Student: What is the target, and where does the binder sit?

Tutor: It is holo-[acyl-carrier-protein] synthase from Betaproteobacteria. The site is mostly helical, with adjoining strand and loop residues, and mixes arginines, hydrophobic side chains and acidic groups. Structures and outcomes here are all computed, with nothing measured.

Student: The target sequence is MIVGIGTDVVVIARMRALYDRWGDRLVNRILGEQERQVFQARLGRGQAGLARAVSYLAKRFAAKEAVGKALGCGLSSPMSLHSLQVLNNAAGAPQAVAQKGLASYLSERGLVVHISVSDEQDLAQAFAIVESQPPLSSH

The starting minibinder is NSSSSSSSDEFFDIIQFFRLIFRIFGDAFENGDDDYRDKLYKLIENGNEEEADKLLDEIVEIFFALED

Computed backbone of the complex, before any changes:
């Protein structure tokens, strides 16, 4: 059963302006450790690497906002920018990976988070669904 | 100009830029957020973009100091 939905859009140029201004401090604020490794790897890929890295940053922020909206708490507890990482699975698809207190919150409530992330030249877009897995209905 | 005149877009863009910053750093600012937000909005309304820019840098340094 779907119990929440959320969407978010980030103008990539605005994220670029923030990155140009505050650099790695901004990245560390938004991204968890595994996400930061991906960001740095993209950043190191020549002249196009910066644009790809900033798009990555914007997409991850949009996804975290979308999940917070779908959960109904925004970026307040149990959500934070570091309570969720958005990491690619083996097929290359982005997956919401809950950390720490968010992981416990979802597990205790039987909640599963699904995301979709995309970008066009100037927009990073994310969509999130929170699904309730009903307990065994023997009751 | 109906093609998104740069003057009109600049003021709207500044407001959206600050909203993005507060979305990113808002949990770090809970106790002081309203004072800085009001001050920024007044500076923008009055056309004091240079002062707004300086205040923004001050706000972000406070955010980063709270993060350690």

Is Asp53Ser/Val60Gly bad news for binding?

Tutor: Yes, predicted binding suffers. Both substitutions are in the binder's third helix. Ser53 still hydrogen-bonds to target Arg21 but lacks the aspartate's salt bridge, and Gly60 only grazes target Trp22, against which valine packs. Either loss could matter. The starting design stays.

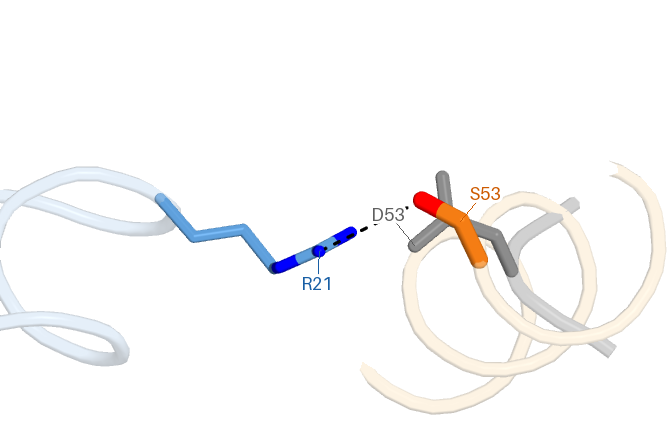
Asp53Ser is shown beside target Arg21, with the old side chain gray, the new one orange and target residues blue. Dashes in these pictures mark polar contacts in a single prediction; the description keeps to bonds found in a majority of the models.

Student: Does Phe12Leu/Leu20Gln compromise recognition of the target?

Tutor: Yes, severely: no reliable bound arrangement is predicted. In the binder's first helix, Phe12 hardly reaches target Arg14, whereas Leu20 nestles against target Arg14, Leu18 and Phe61. Putting a polar amide in that largely oily pocket is the likelier cause, though the pair isn't separated.

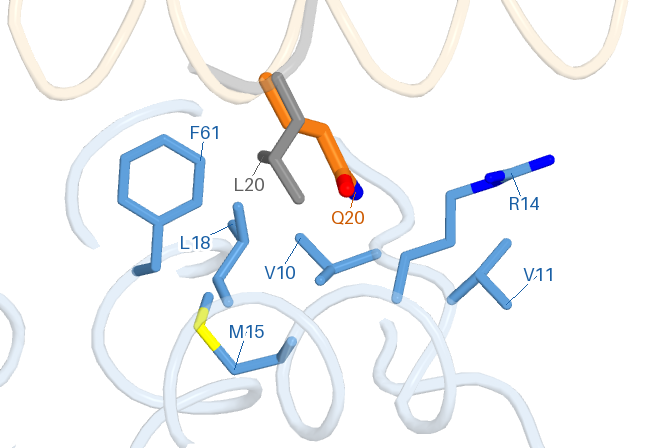
Leu20Gln is shown with target Val10, Val11, Arg14, Met15, Leu18 and Phe61.

Student: Would Ile21Leu/Phe64Trp help or hurt the interaction?

Tutor: Hurt, by prediction. Binder Leu21 keeps isoleucine's contacts with target Leu18 and Trp22. In the third helix, Trp64 keeps target Arg25 but trades phenylalanine's contact with Trp22 for one with Arg29. The larger ring may fit less well.

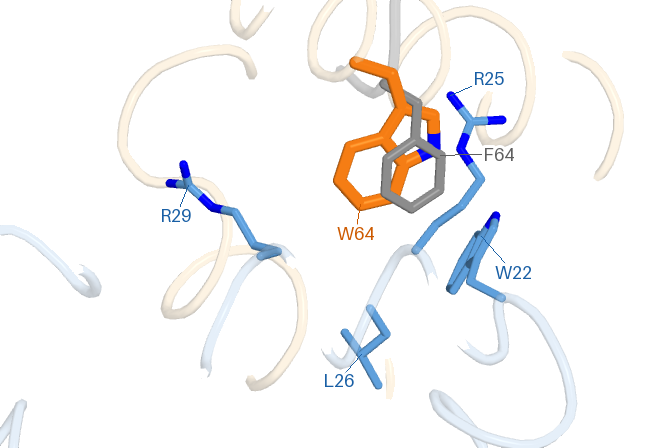
Phe64Trp is shown with target Trp22, Arg25, Leu26 and Arg29.

Student: Does Phe25His/Asp27Gln make a better or a worse binder?

Tutor: A much worse one in the prediction, with no dependable placement. In the first helix, binder Phe25 lies against target Leu26 and Arg29, while binder Asp27 forms a salt bridge with that arginine. A more polar ring and a neutral amide could weaken both kinds of grip.

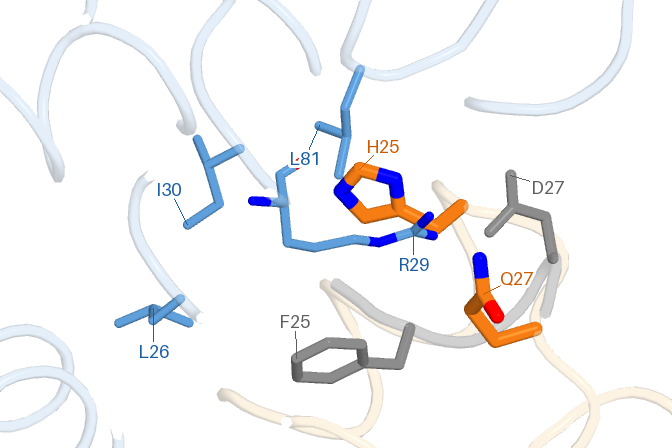
Phe25His/Asp27Gln is laid onto the earlier design's pose, with target Leu26, Arg29, Ile30 and Leu81.

Student: Is Asp13Glu/Phe17Asp worth it?

Tutor: Probably, yes: a gain in binding is predicted. Binder Glu13 retains the salt bridge to target Arg14 and also lies along its side chain. One turn away, Asp17 keeps phenylalanine's contact with target Leu18 and adds packing and a salt bridge with Arg14. Binder Arg23 also gains a hydrogen bond to the backbone of target Val9. Engaging Arg14 more fully may explain the gain. Both substitutions carry forward.

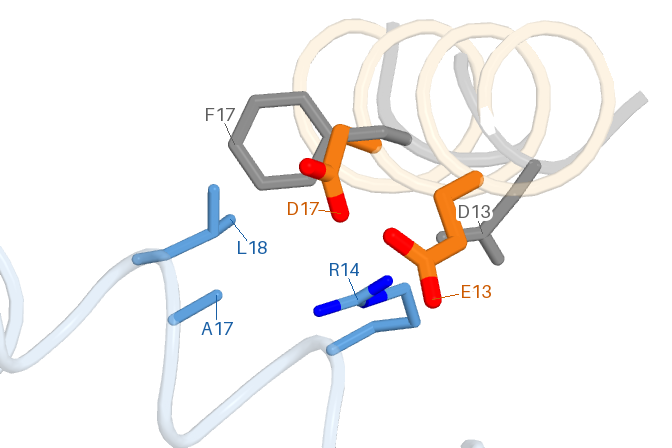
Asp13Glu/Phe17Asp is shown with target Arg14, Ala17 and Leu18.

Student: Tell me what Arg23Trp/Phe64Tyr does to affinity.

Tutor: It lowers predicted affinity sharply, leaving no trustworthy complex. Binder Arg23, in the first helix, pairs with target Asp8 and Glu65 and rests on Phe61. Tryptophan cannot replace that positive charge. Tyr64 also adds a hydroxyl to the ring that meets target Trp22 and Arg25, so the blame may be shared.

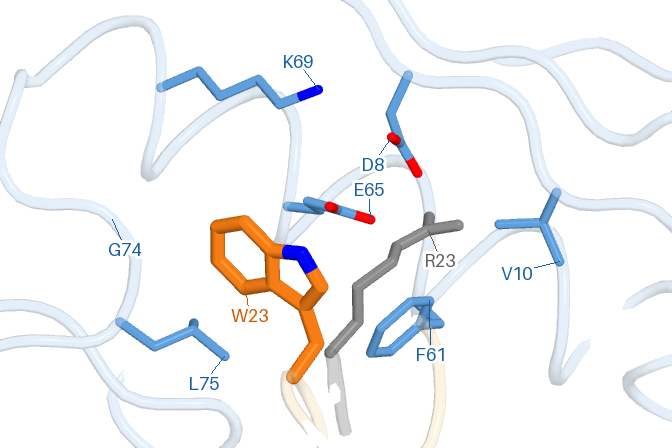
Arg23Trp is shown with target Asp8, Val10, Phe61, Glu65, Lys69, Gly74 and Leu75.

Student: Is Glu13Ser/Phe64Gln bad news for binding?

Tutor: Yes, predicted binding suffers badly, and the binder's placement becomes uncertain. Ser13 has neither glutamate's charge nor its reach toward target Arg14. Gln64 removes the aromatic face presented to target Trp22 and Arg25. Both of the binder's contact helices presumably lose support.

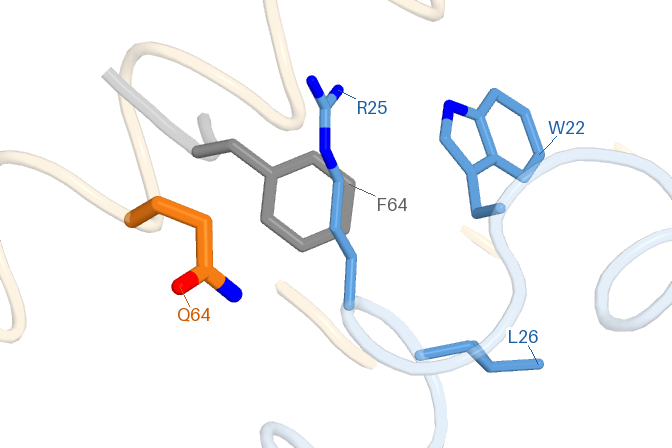
Phe64Gln is shown with target Trp22, Arg25 and Leu26.

Student: Does Gln16His/Asp17Leu compromise recognition?

Tutor: No, predicted recognition is about the same. Binder His16 leans on target Arg14, as glutamine does. Leu17 gives up the salt bridge but touches target Arg14, Ala17 and Leu18, so hydrophobic contact may compensate. The best design so far keeps Gln16 and Asp17.

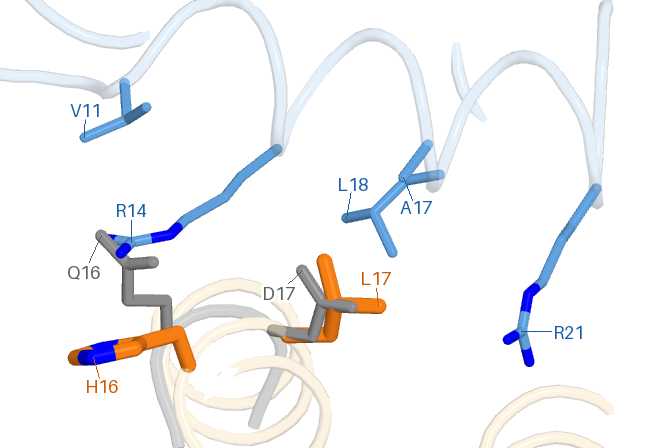
Gln16His/Asp17Leu is shown with target Val11, Arg14, Ala17, Leu18 and Arg21.

Student: Would Ile24Tyr/Glu61Val help or hurt?

Tutor: Hurt greatly, with no convincing complex predicted. Binder Ile24, in the first helix, fits among target Leu26, Ile30 and Phe61 and makes a backbone hydrogen bond with Arg29. Tyrosine may be too bulky and polar there. In the third helix, valine also removes binder Glu61's salt bridge to target Arg25.

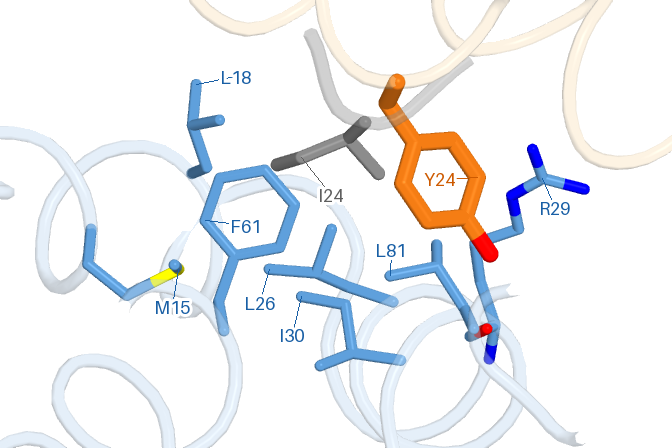
Ile24Tyr is laid onto the earlier design's pose, with target Met15, Leu18, Leu26, Arg29, Ile30, Phe61 and Leu81.

Student: Does Leu20Arg/Phe25Leu give a better or a worse binder?

Tutor: A far worse one by prediction, without a credible docking position. Binder Leu20 sits among target Arg14, Met15, Leu18 and Phe61, where arginine would bring charge into hydrophobic surroundings and near another positive group. That fits the earlier glutamine result, but Leu25 also removes the binder's ring from target Arg29.

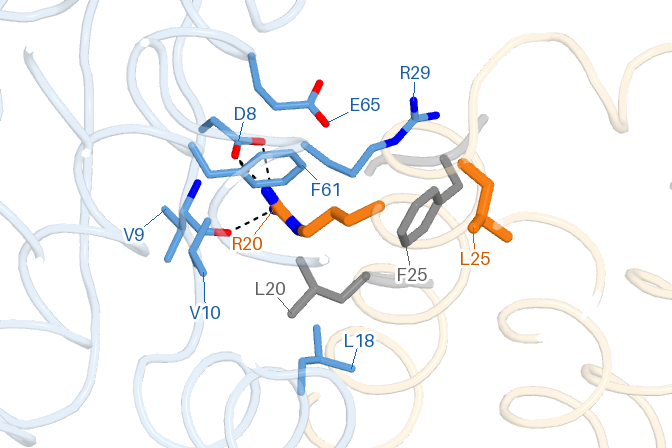
Leu20Arg/Phe25Leu is shown with target Asp8, Val9, Val10, Leu18, Arg29, Phe61 and Glu65.

Student: How about Val60Gly/Glu67Ala: worth it?

Tutor: Probably, since binding is predicted to rise. Yet Gly60 has little contact with target Trp22, and Ala67 gives up glutamate's salt bridge to target Arg29. Elsewhere, binder Leu56 gains target Arg21, while binder Ile24 loses target Leu26. These contacts don't explain the gain. Both substitutions carry forward, and Gly60's presence here suggests that Asp53Ser contributes to the first candidate's loss.

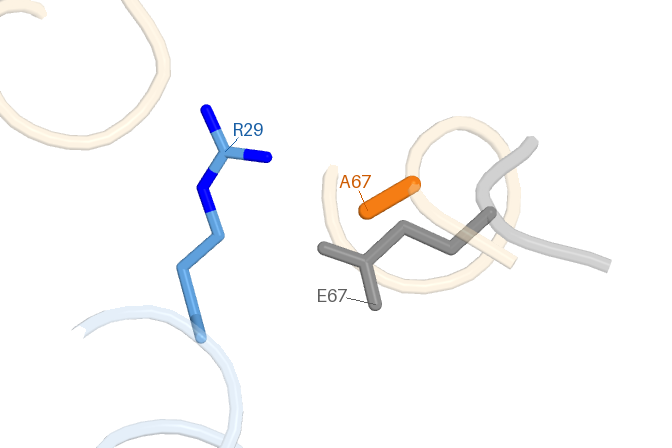
Glu67Ala is shown beside target Arg29.

Student: What does Glu13Thr/Ile21Pro do to affinity?

Tutor: It lowers it greatly in the prediction. Binder Thr13 loses glutamate's contact with target Arg14. Pro21 still touches target Leu18 and Trp22, but proline lacks the backbone NH a helix needs. Distortion could explain why binder Gln16 slips off target Arg14, Asp17 off Leu18, and Arg23 off the Val9 backbone.

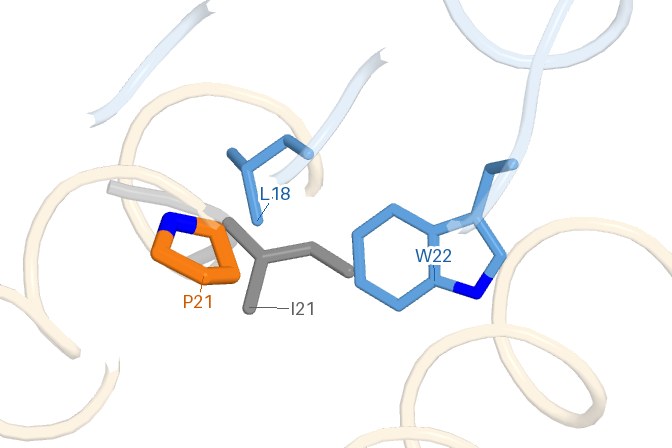
Ile21Pro is shown with target Leu18 and Trp22.

Student: Is Phe25Gln/Phe64Leu bad news for binding?

Tutor: Yes, predicted binding suffers heavily. Binder Gln25 makes a backbone hydrogen bond with target Arg29 in place of ring packing. Leu64 keeps target Trp22 and Arg25 but exchanges Leu26 for Arg29. Contact persists, so what is missing may be the broad, flat faces that phenylalanines offer to arginine and tryptophan.

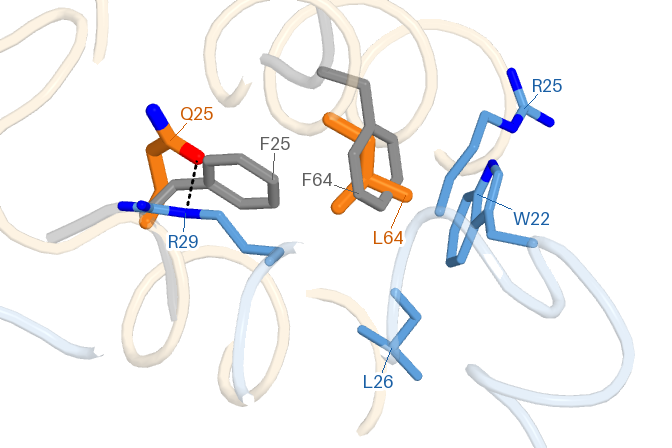
Phe25Gln/Phe64Leu is shown with target Trp22, Arg25, Leu26 and Arg29.

Student: Does Ile21Arg/Arg23Tyr compromise recognition?

Tutor: Yes, drastically, and the predicted binding mode is no longer reliable. Binder position 21 brings a charge to hydrophobic target Leu18 and Trp22, while position 23 loses the charge that pairs with target Asp8 and Glu65. The binder's net charge is unchanged, which suggests that placement matters.

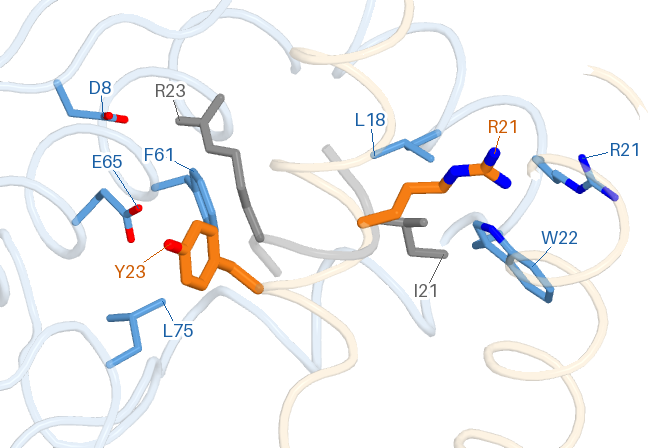
Ile21Arg/Arg23Tyr is shown with target Asp8, Leu18, Arg21, Trp22, Phe61, Glu65 and Leu75.

Student: Would Ile21Trp/Arg23Phe help or hurt?

Tutor: Hurt a great deal, with no well-defined complex predicted. Binder Trp21 is hydrophobic but may crowd target Leu18 and Trp22. Phe23 could in principle meet target Phe61, but offers Asp8 and Glu65 no charge. Each aromatic so far at position 23 accompanies a large loss, though always alongside another substitution.

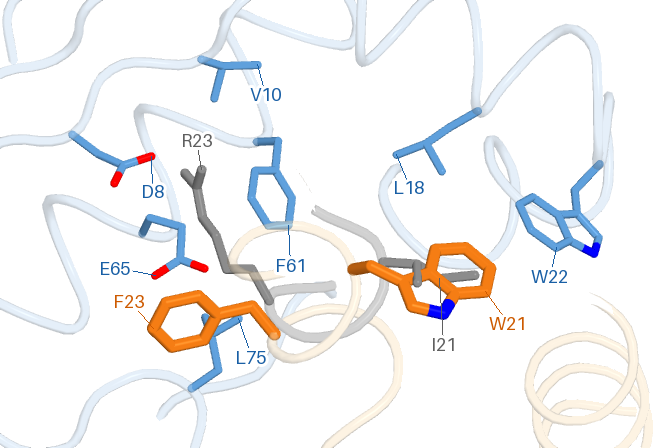
Ile21Trp/Arg23Phe is shown with target Asp8, Val10, Leu18, Trp22, Phe61, Glu65 and Leu75.

Student: Does Asp17Trp/Asp57Ala make a better or a worse binder?

Tutor: A worse one, as modelled. Binder Trp17 touches target Arg14 but loses both the salt bridge and the contact with target Leu18. In the third helix, Ala57 drops the salt bridge to target Arg21, and neighboring Leu56 comes off target Trp22. Since leucine is tolerated at 17, lost charge there is unlikely to be the whole explanation.

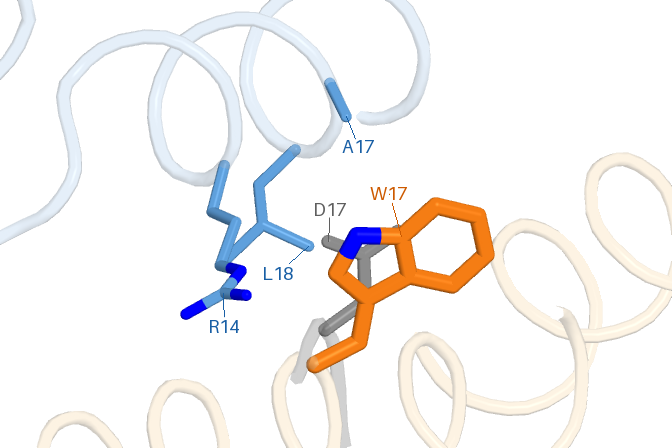
Asp17Trp is shown with target Arg14, Ala17 and Leu18.

Student: Is Ile21Leu/Leu40Phe worth it?

Tutor: Probably, yes: stronger binding is expected. Binder Leu21 keeps target Trp22 but loses isoleucine's contact with Leu18. Position 40, in the second helix, has no lasting target contact before or after. The contacts leave the gain unexplained, although leucine's preference for helices or changed packing within the binder might contribute. Both carry forward, and the result makes Phe64Trp the likelier liability in the earlier Leu21 candidate.

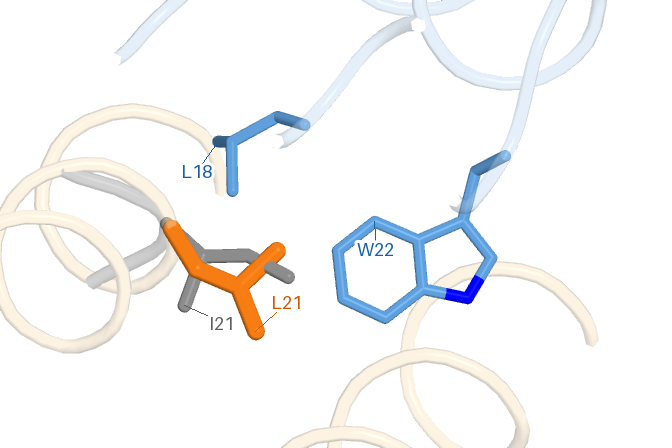
Ile21Leu is shown with target Leu18 and Trp22.

Student: Tell me what Ser2Pro/Asp27Pro does to affinity.

Tutor: It leaves predicted affinity about unchanged. Binder position 2 is in a loop, with no sustained target contact either way. Pro27 keeps aspartate's contact with target Leu75 but loses the salt bridge to Arg29. That bridge looks dispensable here, pointing toward Phe25His in the earlier loss with Asp27Gln. Neither proline is kept.

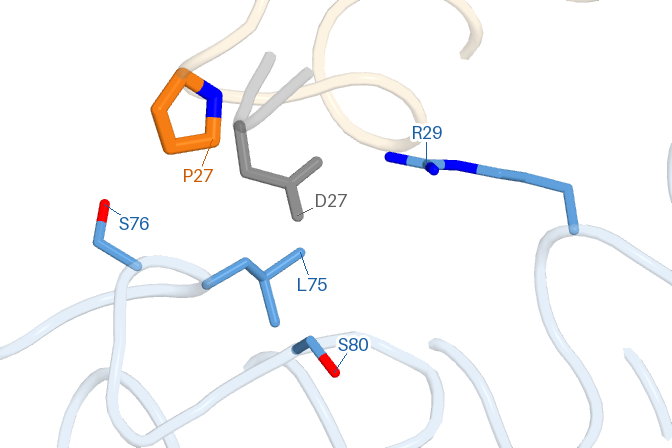
Asp27Pro is shown with target Arg29, Leu75, Ser76 and Ser80.

Student: Which design is best overall?

Tutor: The one carrying Asp13Glu/Phe17Asp/Ile21Leu/Leu40Phe/Val60Gly/Glu67Ala. It is predicted to bind far better than the start, with a confidently modelled interface. Its sequence is NSSSSSSSDEFFEIIQDFRLLFRIFGDAFENGDDDYRDKFYKLIENGNEEEADKLLDEIGEIFFALAD

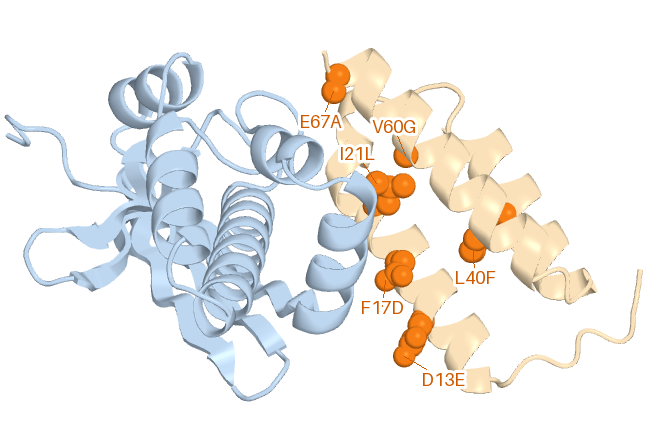
The whole final complex has the target pale blue, the binder pale orange and the side chains that differ from the start as orange spheres.

Student: What does this target want from a binder?

Tutor: The substitutions come in pairs, so individual roles are inferred. In the binder's first helix, the predictions favor aliphatic side chains: Leu20 against target Val10, Met15, Leu18 and Phe61, Leu21 against Trp22, and Ile24 against Ile30 and Phe61. They favor binder Arg23 facing target Asp8 and Glu65, and phenylalanines at binder positions 25 and 64, the first on target Arg29 and the second on Trp22, Arg25 and Leu26.

Around that core, they favor acidic binder residues facing target arginines: Glu13 and Asp17 near Arg14, Asp53 and Asp57 at Arg21, and Glu61 at Arg25. Not every salt bridge seems necessary, since binder positions 17, 27 and 67 can each do without one, and position 60 tolerates glycine.

They argue against polar or charged side chains at binder position 20, arginine or proline at 21, bulky rings at 21 or 24, aromatics in place of Arg23, and replacing Phe25 or Phe64.